# Nanobody variants against Anaplasma nicotinate-nucleotide adenylyltransferase

Target, nicotinate-nucleotide adenylyltransferase from Anaplasma: MVVGIFGGSFDPPHEGHLHVASELAKLLRLDAVWWIVTVNPQKSKSAHSLADRISMVERIISGRMDMKVMCAGSPYSYEVVTNLQKRYTQTRFVWIAGSDTLSTMHKWYRWTELCKLLPMVLLERRGYVYNVLRMPFAVYMENERVSDLKFLLKRRRGWSIVRWKVCAASSTQIRRSAHQSA

Starting nanobody (VHH): QVQLVETGGGLVQPGGSLRLSCTASGFTIGKYSMNWVRQAPGKGLEWLSGIIALSDVTYYVDSVKGRFTISRDNAKNTLYLQMNSLQPDDTAVYFCARSFFFFTGPLDEFDYWGQGTQVTVSS

The site centres on a target strand, Lys68 to Met70, and the following loop, Cys71 to Ser74. Nearby helices contribute Leu50, Ala51, Glu58, Asn83, Leu84 and Arg87. The binder meets this surface with Ile52, Leu54 and Val57 of CDR2, and with Phe100 to Phe103, Thr104 and Glu109 of CDR3. Numbering is sequential along each chain and follows no antibody scheme.

All structures and changes in binding described here are computed, and none has been checked by measurement. Mutations are always in the binder, and each variant is built on and compared with the incumbent, the best design up to that point.

## CDR2 and the aromatic stretch of CDR3

The bottom line on Phe103Val is that predicted binding is essentially unaffected. Phenylalanine lies against target Trp34, Lys68 and Met70, whereas valine keeps only Met70, and binder Phe100 loses its contact with target Ser74. The extra reach of the ring appears to add little here. The starting design remains the incumbent.

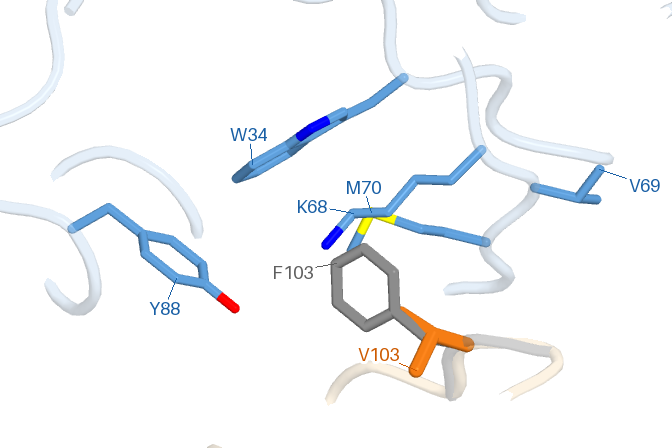
Phe103Val beside target Trp34, Lys68 and Met70, with the old side chain in gray, the new one in orange and target residues in blue. Only one of the repeated predictions is pictured each time, with dashes for its possible hydrogen bonds; some don't hold up in repeat predictions, and the text doesn't count them.

The predicted affinity of the Ser55Glu variant, set against the incumbent, comes out far behind. This CDR2 serine only grazes target Lys43 and Leu50, and with glutamate the complex cannot be modelled reliably. A longer, charged side chain may be hard to accommodate beside the leucine, but there are no new contacts to confirm this.

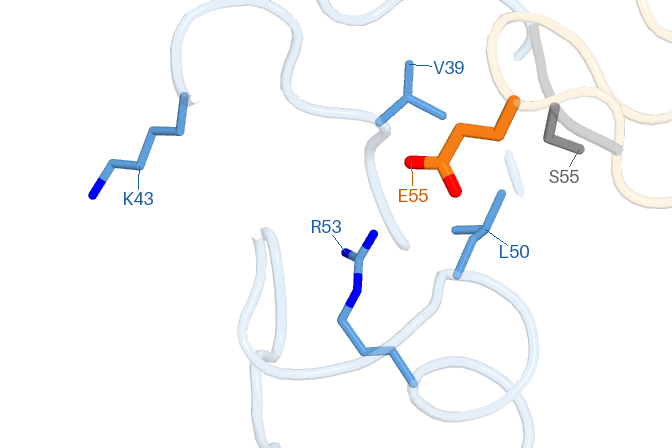
Ser55Glu with target Val39, Lys43, Leu50 and Arg53.

Our model estimates that Leu54Tyr, Ser55Glu and Phe103Val together greatly diminish binding. In the incumbent, binder Leu54 rests on target Val39 and Gly73, while the variant has no dependable placement. Ser55Glu does the same alone and could account for the loss, leaving the tyrosine's effect unknown.

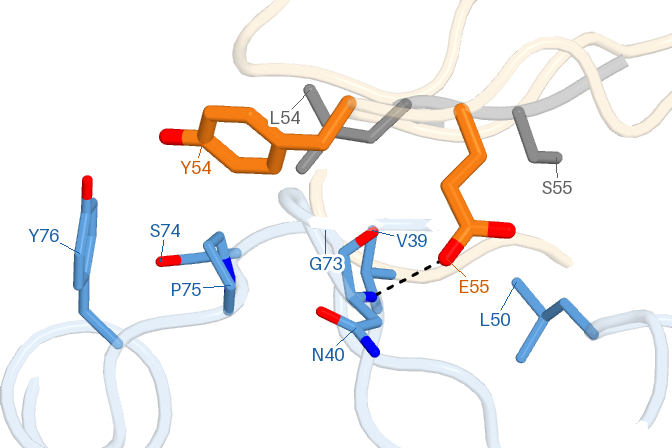
Leu54Tyr and Ser55Glu near target Val39, Asn40, Leu50 and Gly73.

One would expect the variant with Phe100Tyr, Phe102Tyr and Phe103Ile to bind far more weakly than the incumbent. Binder Phe100 normally sits against target Ala72, Gly73, Ser74 and Asn83, and main-chain hydrogen bonds join Phe100 to target Gly73 and Phe102 to target Cys71. Added hydroxyls might disturb this close fit, although the variant's structure is too uncertain to tell.

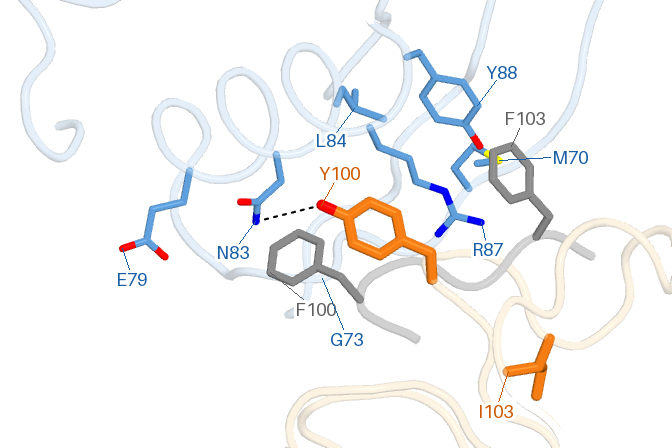
Phe100Tyr and Phe103Ile with target Met70, Gly73, Asn83 and Leu84.

For Val57Tyr, Phe101Ile and Thr104Trp, the bottom line is much poorer predicted binding. Beforehand, Val57 touches target Leu50 and Ala51, Phe101 nestles among target Met70, Ala72, Asn83 and Leu84, and Thr104 hydrogen-bonds to target Glu58. No credible complex emerges once all of them change, so the loss cannot be assigned to any one mutation.

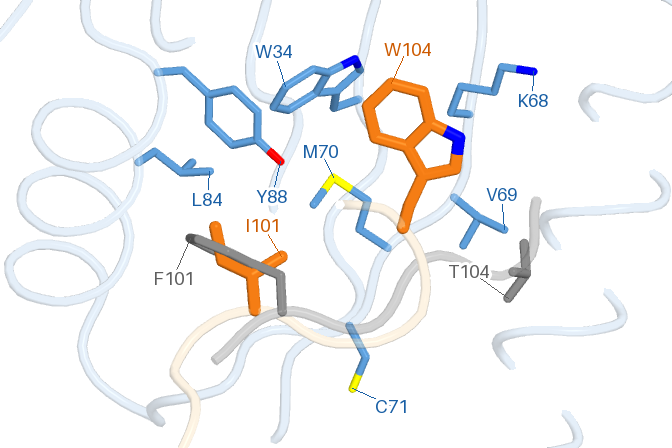
Phe101Ile and Thr104Trp with target Lys68, Met70, Cys71 and Leu84.

## CDR3 opposite target Glu58

The modelled affinity of the Thr104Arg variant comes out ahead of the incumbent's. Threonine's hydrogen bond and packing with target Glu58 give way to a salt bridge with the same residue. Pairing a long, positive side chain with this helix carboxylate probably explains the gain. The variant becomes the incumbent.

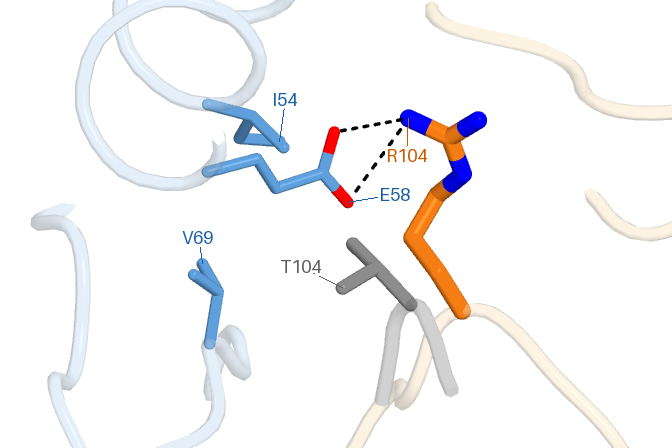
Thr104Arg with target Ile54, Glu58 and Val69.

By our model's estimate, combining Ile52Leu, Phe100His and Arg104Phe sharply reduces binding. The mutations alter the residue lying against target Leu50 and Cys71, put a smaller polar ring at position 100, and remove the charge that pairs with target Glu58. Any of these could matter, and the variant cannot be placed on the target with confidence.

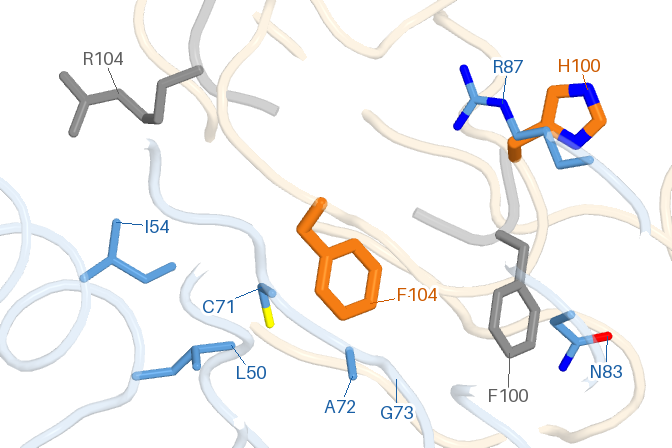
Phe100His and Arg104Phe with target Ile54, Ala72, Gly73 and Asn83.

## CDR1 and the CDR3 flank

One would expect the variant with Gly30Tyr, Phe103Val and Glu109Pro to bind more tightly than the incumbent. Position 30 in CDR1 makes no lasting contact either way, and Val103 keeps target Met70 while giving up Lys68. Glu109, which in this incumbent hydrogen-bonds to and leans on target Tyr88, becomes a proline that just brushes target Arg87. Binder Leu54 gains packing on target Gly73, but the contacts offer no clear explanation. All three mutations are carried forward.

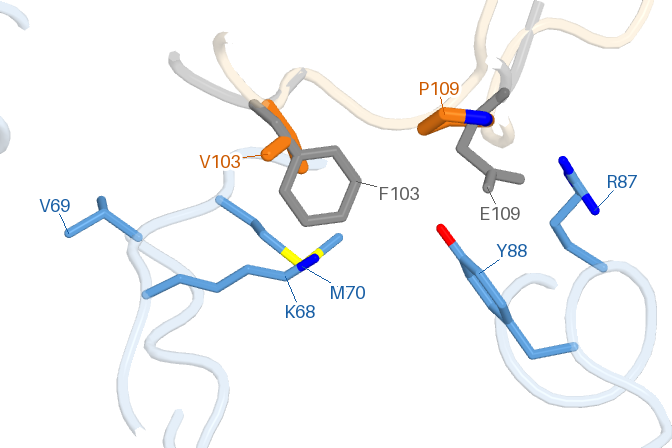
Phe103Val and Glu109Pro with target Lys68, Met70, Arg87 and Tyr88.

The net result of Tyr30Arg, Pro106Ser and Leu107Ile is greatly improved predicted binding. None of these positions engages the target consistently before or after, and binder Leu54 loses its packing on target Gly73. Direct contacts therefore do not explain the gain, though an effect on loop shape or overall charge is possible. This variant takes over as the incumbent.

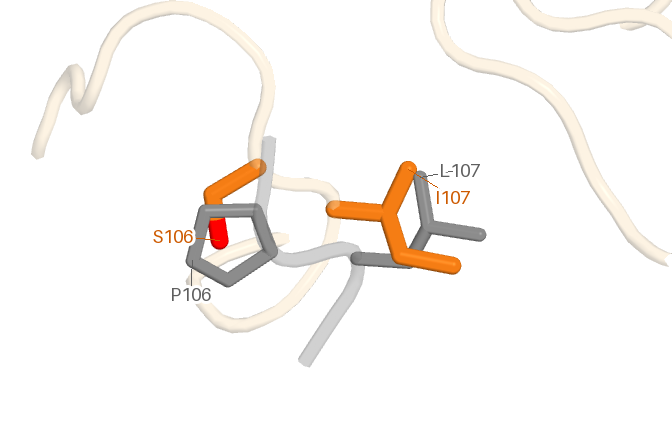
Leu107Ile and Pro106Ser, with no target residue near enough to draw.

Set against the incumbent, the computed affinity of the Asp108Ser variant comes out about even. Serine retains the backbone hydrogen bond to target Arg87 but loses aspartate's hydrogen bond to target Tyr88, which suggests that the latter contributes little. The incumbent keeps Asp108.

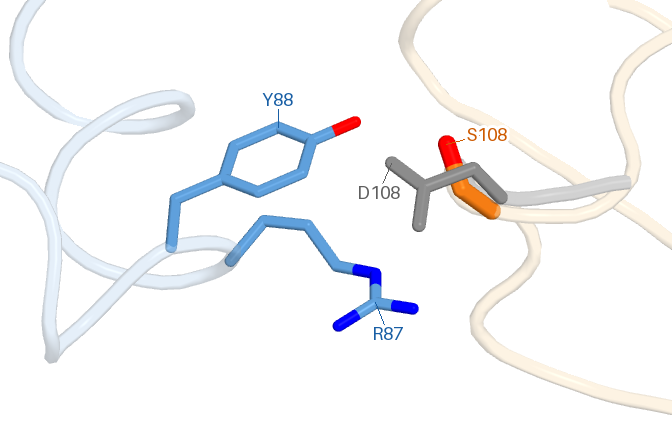
Asp108Ser beside target Arg87 and Tyr88.

## Contacts around target Cys71 and Tyr88

Our model estimates that Ile52Ala, Val103Met and Asp108Trp together weaken binding substantially. Alanine scarcely reaches target Leu50 and Cys71, where isoleucine fits closely. Methionine touches target Lys68 and Met70, as Val103 now does in the incumbent, and tryptophan trades the hydrogen bonds at position 108 for packing on target Trp34 and Tyr88.

Elsewhere, binder Leu54 and Phe102 gain packing on target Gly73 and Cys71 respectively, while Phe100 loses target Ser74. The added contacts seem not to offset the reduced packing at position 52 or the lost hydrogen bonds.

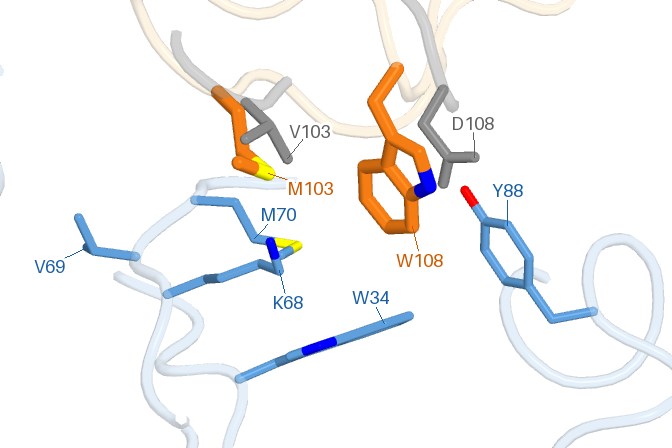
Val103Met and Asp108Trp with target Trp34, Lys68, Met70 and Tyr88.

The variant with Ile52Trp, Tyr59Leu and Asp108Thr would be expected to bind much more weakly than the incumbent. Tryptophan still meets target Leu50 and Cys71, and binder Ala53 settles onto target Gly73. Position 59 loses its faint contact with target Ala51 and Ile54, and Thr108 keeps only the backbone bond to target Arg87. Because serine makes that same change at 108 with no evident cost, crowding at 52 or the loss of Tyr59 is the likelier cause.

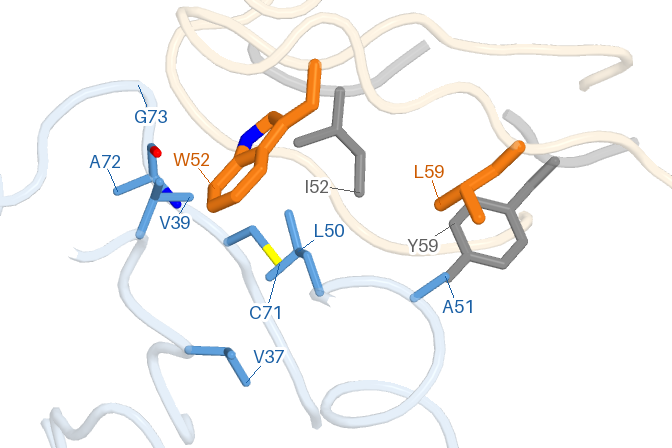
Ile52Trp and Tyr59Leu with target Leu50, Ala51, Cys71 and Gly73.

The bottom line on Val103Ile, Arg104Glu and Asp108Ala is poorer predicted binding. Isoleucine preserves the contacts with target Lys68 and Met70, and alanine, like serine, keeps the bond to target Arg87 but not Tyr88. Glu104 replaces the salt bridge with a negative charge next to target Glu58. Repulsion is the most plausible cause, consistent with the result for Thr104Arg alone.

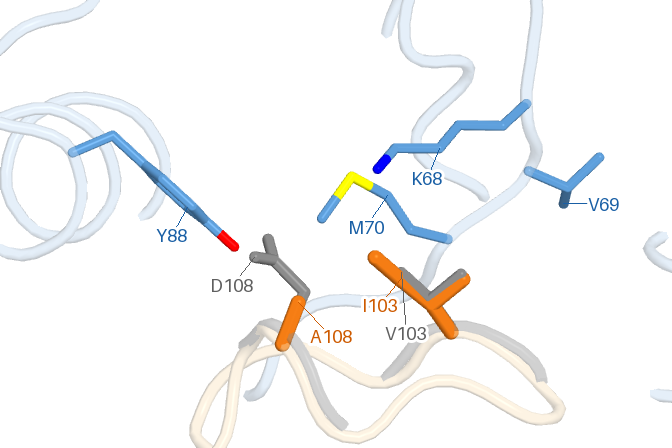
Val103Ile and Asp108Ala with target Lys68, Met70 and Tyr88.

## CDR2 and CDR3 around target Gly73

With Ala53Asn, Leu54His and Phe100Leu, predicted affinity comes out behind the incumbent's. Asn53 and His54 both gain packing on target Gly73, and position 54 keeps the incumbent's backbone hydrogen bond to target Asn40. Leu100 retains only target Asn83, losing the contacts from Ala72 to Ser74 and the main-chain bond to Gly73. The CDR2 additions apparently cannot replace what the flat ring provides.

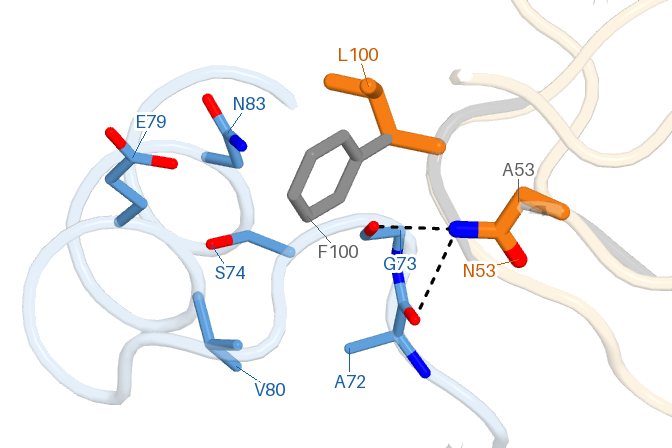
Phe100Leu and Ala53Asn with target Ala72, Gly73, Ser74 and Asn83.

Our model estimates a large drop in binding for Lys31Arg, Phe100Gln and Pro109Trp. Position 31 skims target Gly73 with either side chain. Glutamine keeps the main-chain bond to Gly73 but none of phenylalanine's packing, while Trp109 reaches target Trp34, Met70 and Tyr88. Loss of the ring at 100 may outweigh these new contacts, although replacing proline could also reshape the loop.

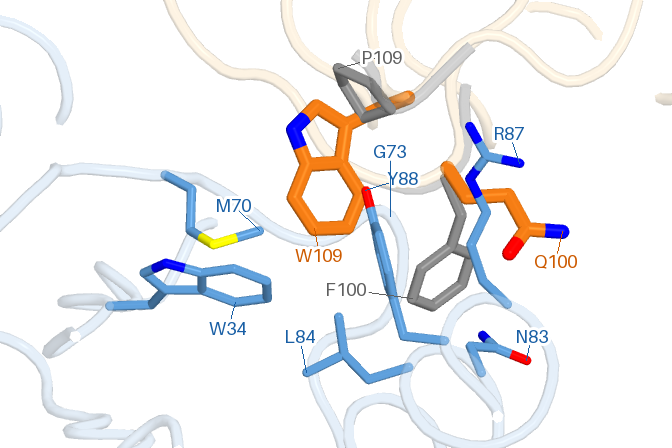
Phe100Gln and Pro109Trp with target Trp34, Met70, Gly73, Asn83 and Tyr88.

One would expect the variant with Leu54Tyr, Ser55Gly and Pro109Asp to bind far less tightly than the incumbent. Tyr54 lies on target Val39 and Gly73 but lacks the backbone bond to Asn40. Gly55 gives up serine's light touch on target Val39 and Leu50, and Asp109 gains a hydrogen bond to target Tyr88. The missing backbone bond may matter, as may the flexibility that comes from adding glycine and removing proline.

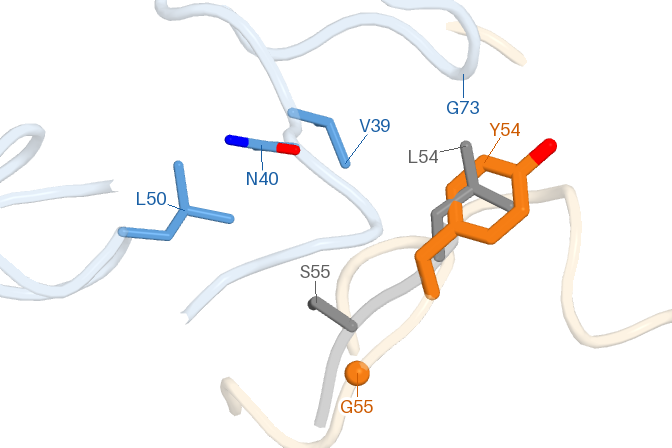
Leu54Tyr and Ser55Gly with target Val39, Asn40, Leu50 and Gly73.

Taken together, Ser55Phe, Phe100His and Asp108Gln give much poorer predicted binding. Phe55 presses against target Val39 and Leu50, and Gln108 keeps the backbone bond to target Arg87 while losing Tyr88. His100 holds the bond to target Gly73 and both touches and hydrogen-bonds to Asn83, but no longer covers Ala72 to Ser74. Lost packing on that loop is again a plausible cause, with bulk at position 55 another.

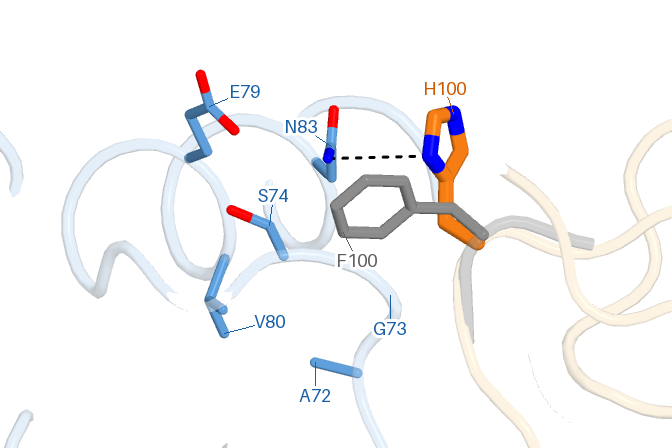
Phe100His with target Ala72, Gly73, Ser74 and Asn83.

The computed affinity of the variant with Ala53Arg, Val57Trp and Arg104Asn falls far behind the incumbent's. Arg53 lies against target Ala72 and bonds to its backbone, Trp57 exchanges target Leu50 for Ser49 while keeping Ala51, and Asn104 hardly reaches target Glu58. Binder Tyr59 gains target Ala51, and Phe100 gains target Glu79 but loses Gly73 and Ser74, including its main-chain bond. The missing salt bridge and the disturbance of Phe100 probably both contribute.

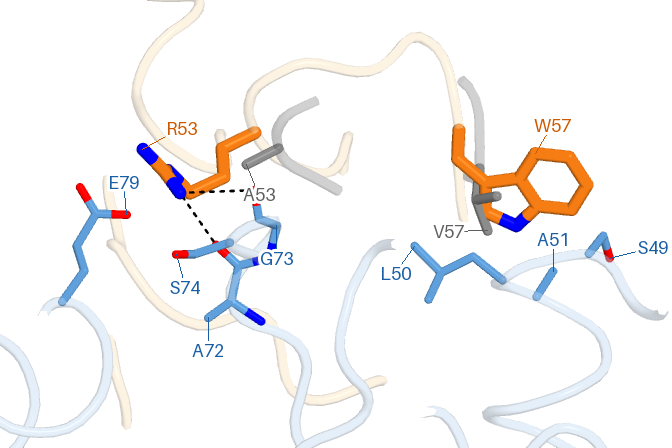
Ala53Arg and Val57Trp with target Ser49, Leu50, Ala51 and Ala72.

## The interface as a whole

The best design overall is the incumbent established by Tyr30Arg, Pro106Ser and Leu107Ile. It differs from the start by Gly30Arg, Phe103Val, Thr104Arg, Pro106Ser, Leu107Ile and Glu109Pro. It is predicted to bind far better than the start, and its interface is modelled with confidence.

Final sequence: QVQLVETGGGLVQPGGSLRLSCTASGFTIRKYSMNWVRQAPGKGLEWLSGIIALSDVTYYVDSVKGRFTISRDNAKNTLYLQMNSLQPDDTAVYFCARSFFFVRGSIDPFDYWGQGTQVTVSS

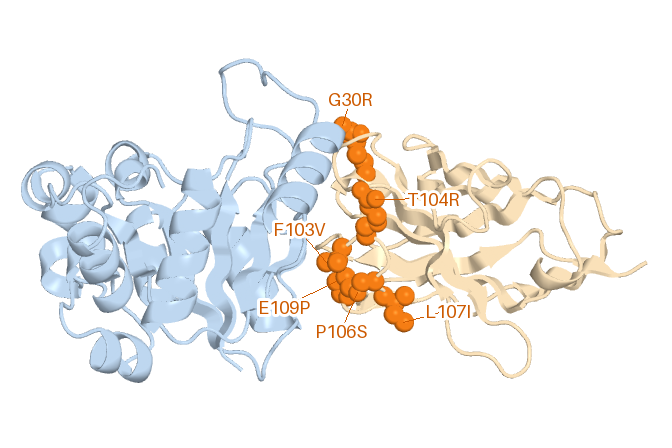
The whole final complex, with the target in pale blue, the binder in pale orange and the side chains that differ from the start as orange spheres.

The predictions favor a binder that lays a hydrophobic stretch of CDR3 along target Met70 to Ser74. Phe100 covers the loop, Phe101 sits between target Met70 and Leu84, and the backbones of Phe100 and Phe102 hydrogen-bond to target Gly73 and Cys71. Arginine at 104, opposite target Glu58, is the only predicted gain traced to a single mutation. In CDR2, the favored design has medium-sized aliphatic side chains at 52 and 57 against target Leu50, a backbone bond from Leu54 to target Asn40, and a small serine at 55.

Valine is enough at position 103, and serine does about as well as aspartate at 108. Arg30, Ser106, Ile107 and Pro109 are favored only as members of groups, for reasons the contacts do not reveal.

The predictions argue against glutamate at 55. Less directly, since the evidence comes from combined mutations, they also disfavor replacing Phe100, removing or reversing the positive charge at 104, and making residue 52 much smaller or larger. Bulky side chains around this core often add contacts, but the variants that gain contacts this way are all predicted to bind more weakly.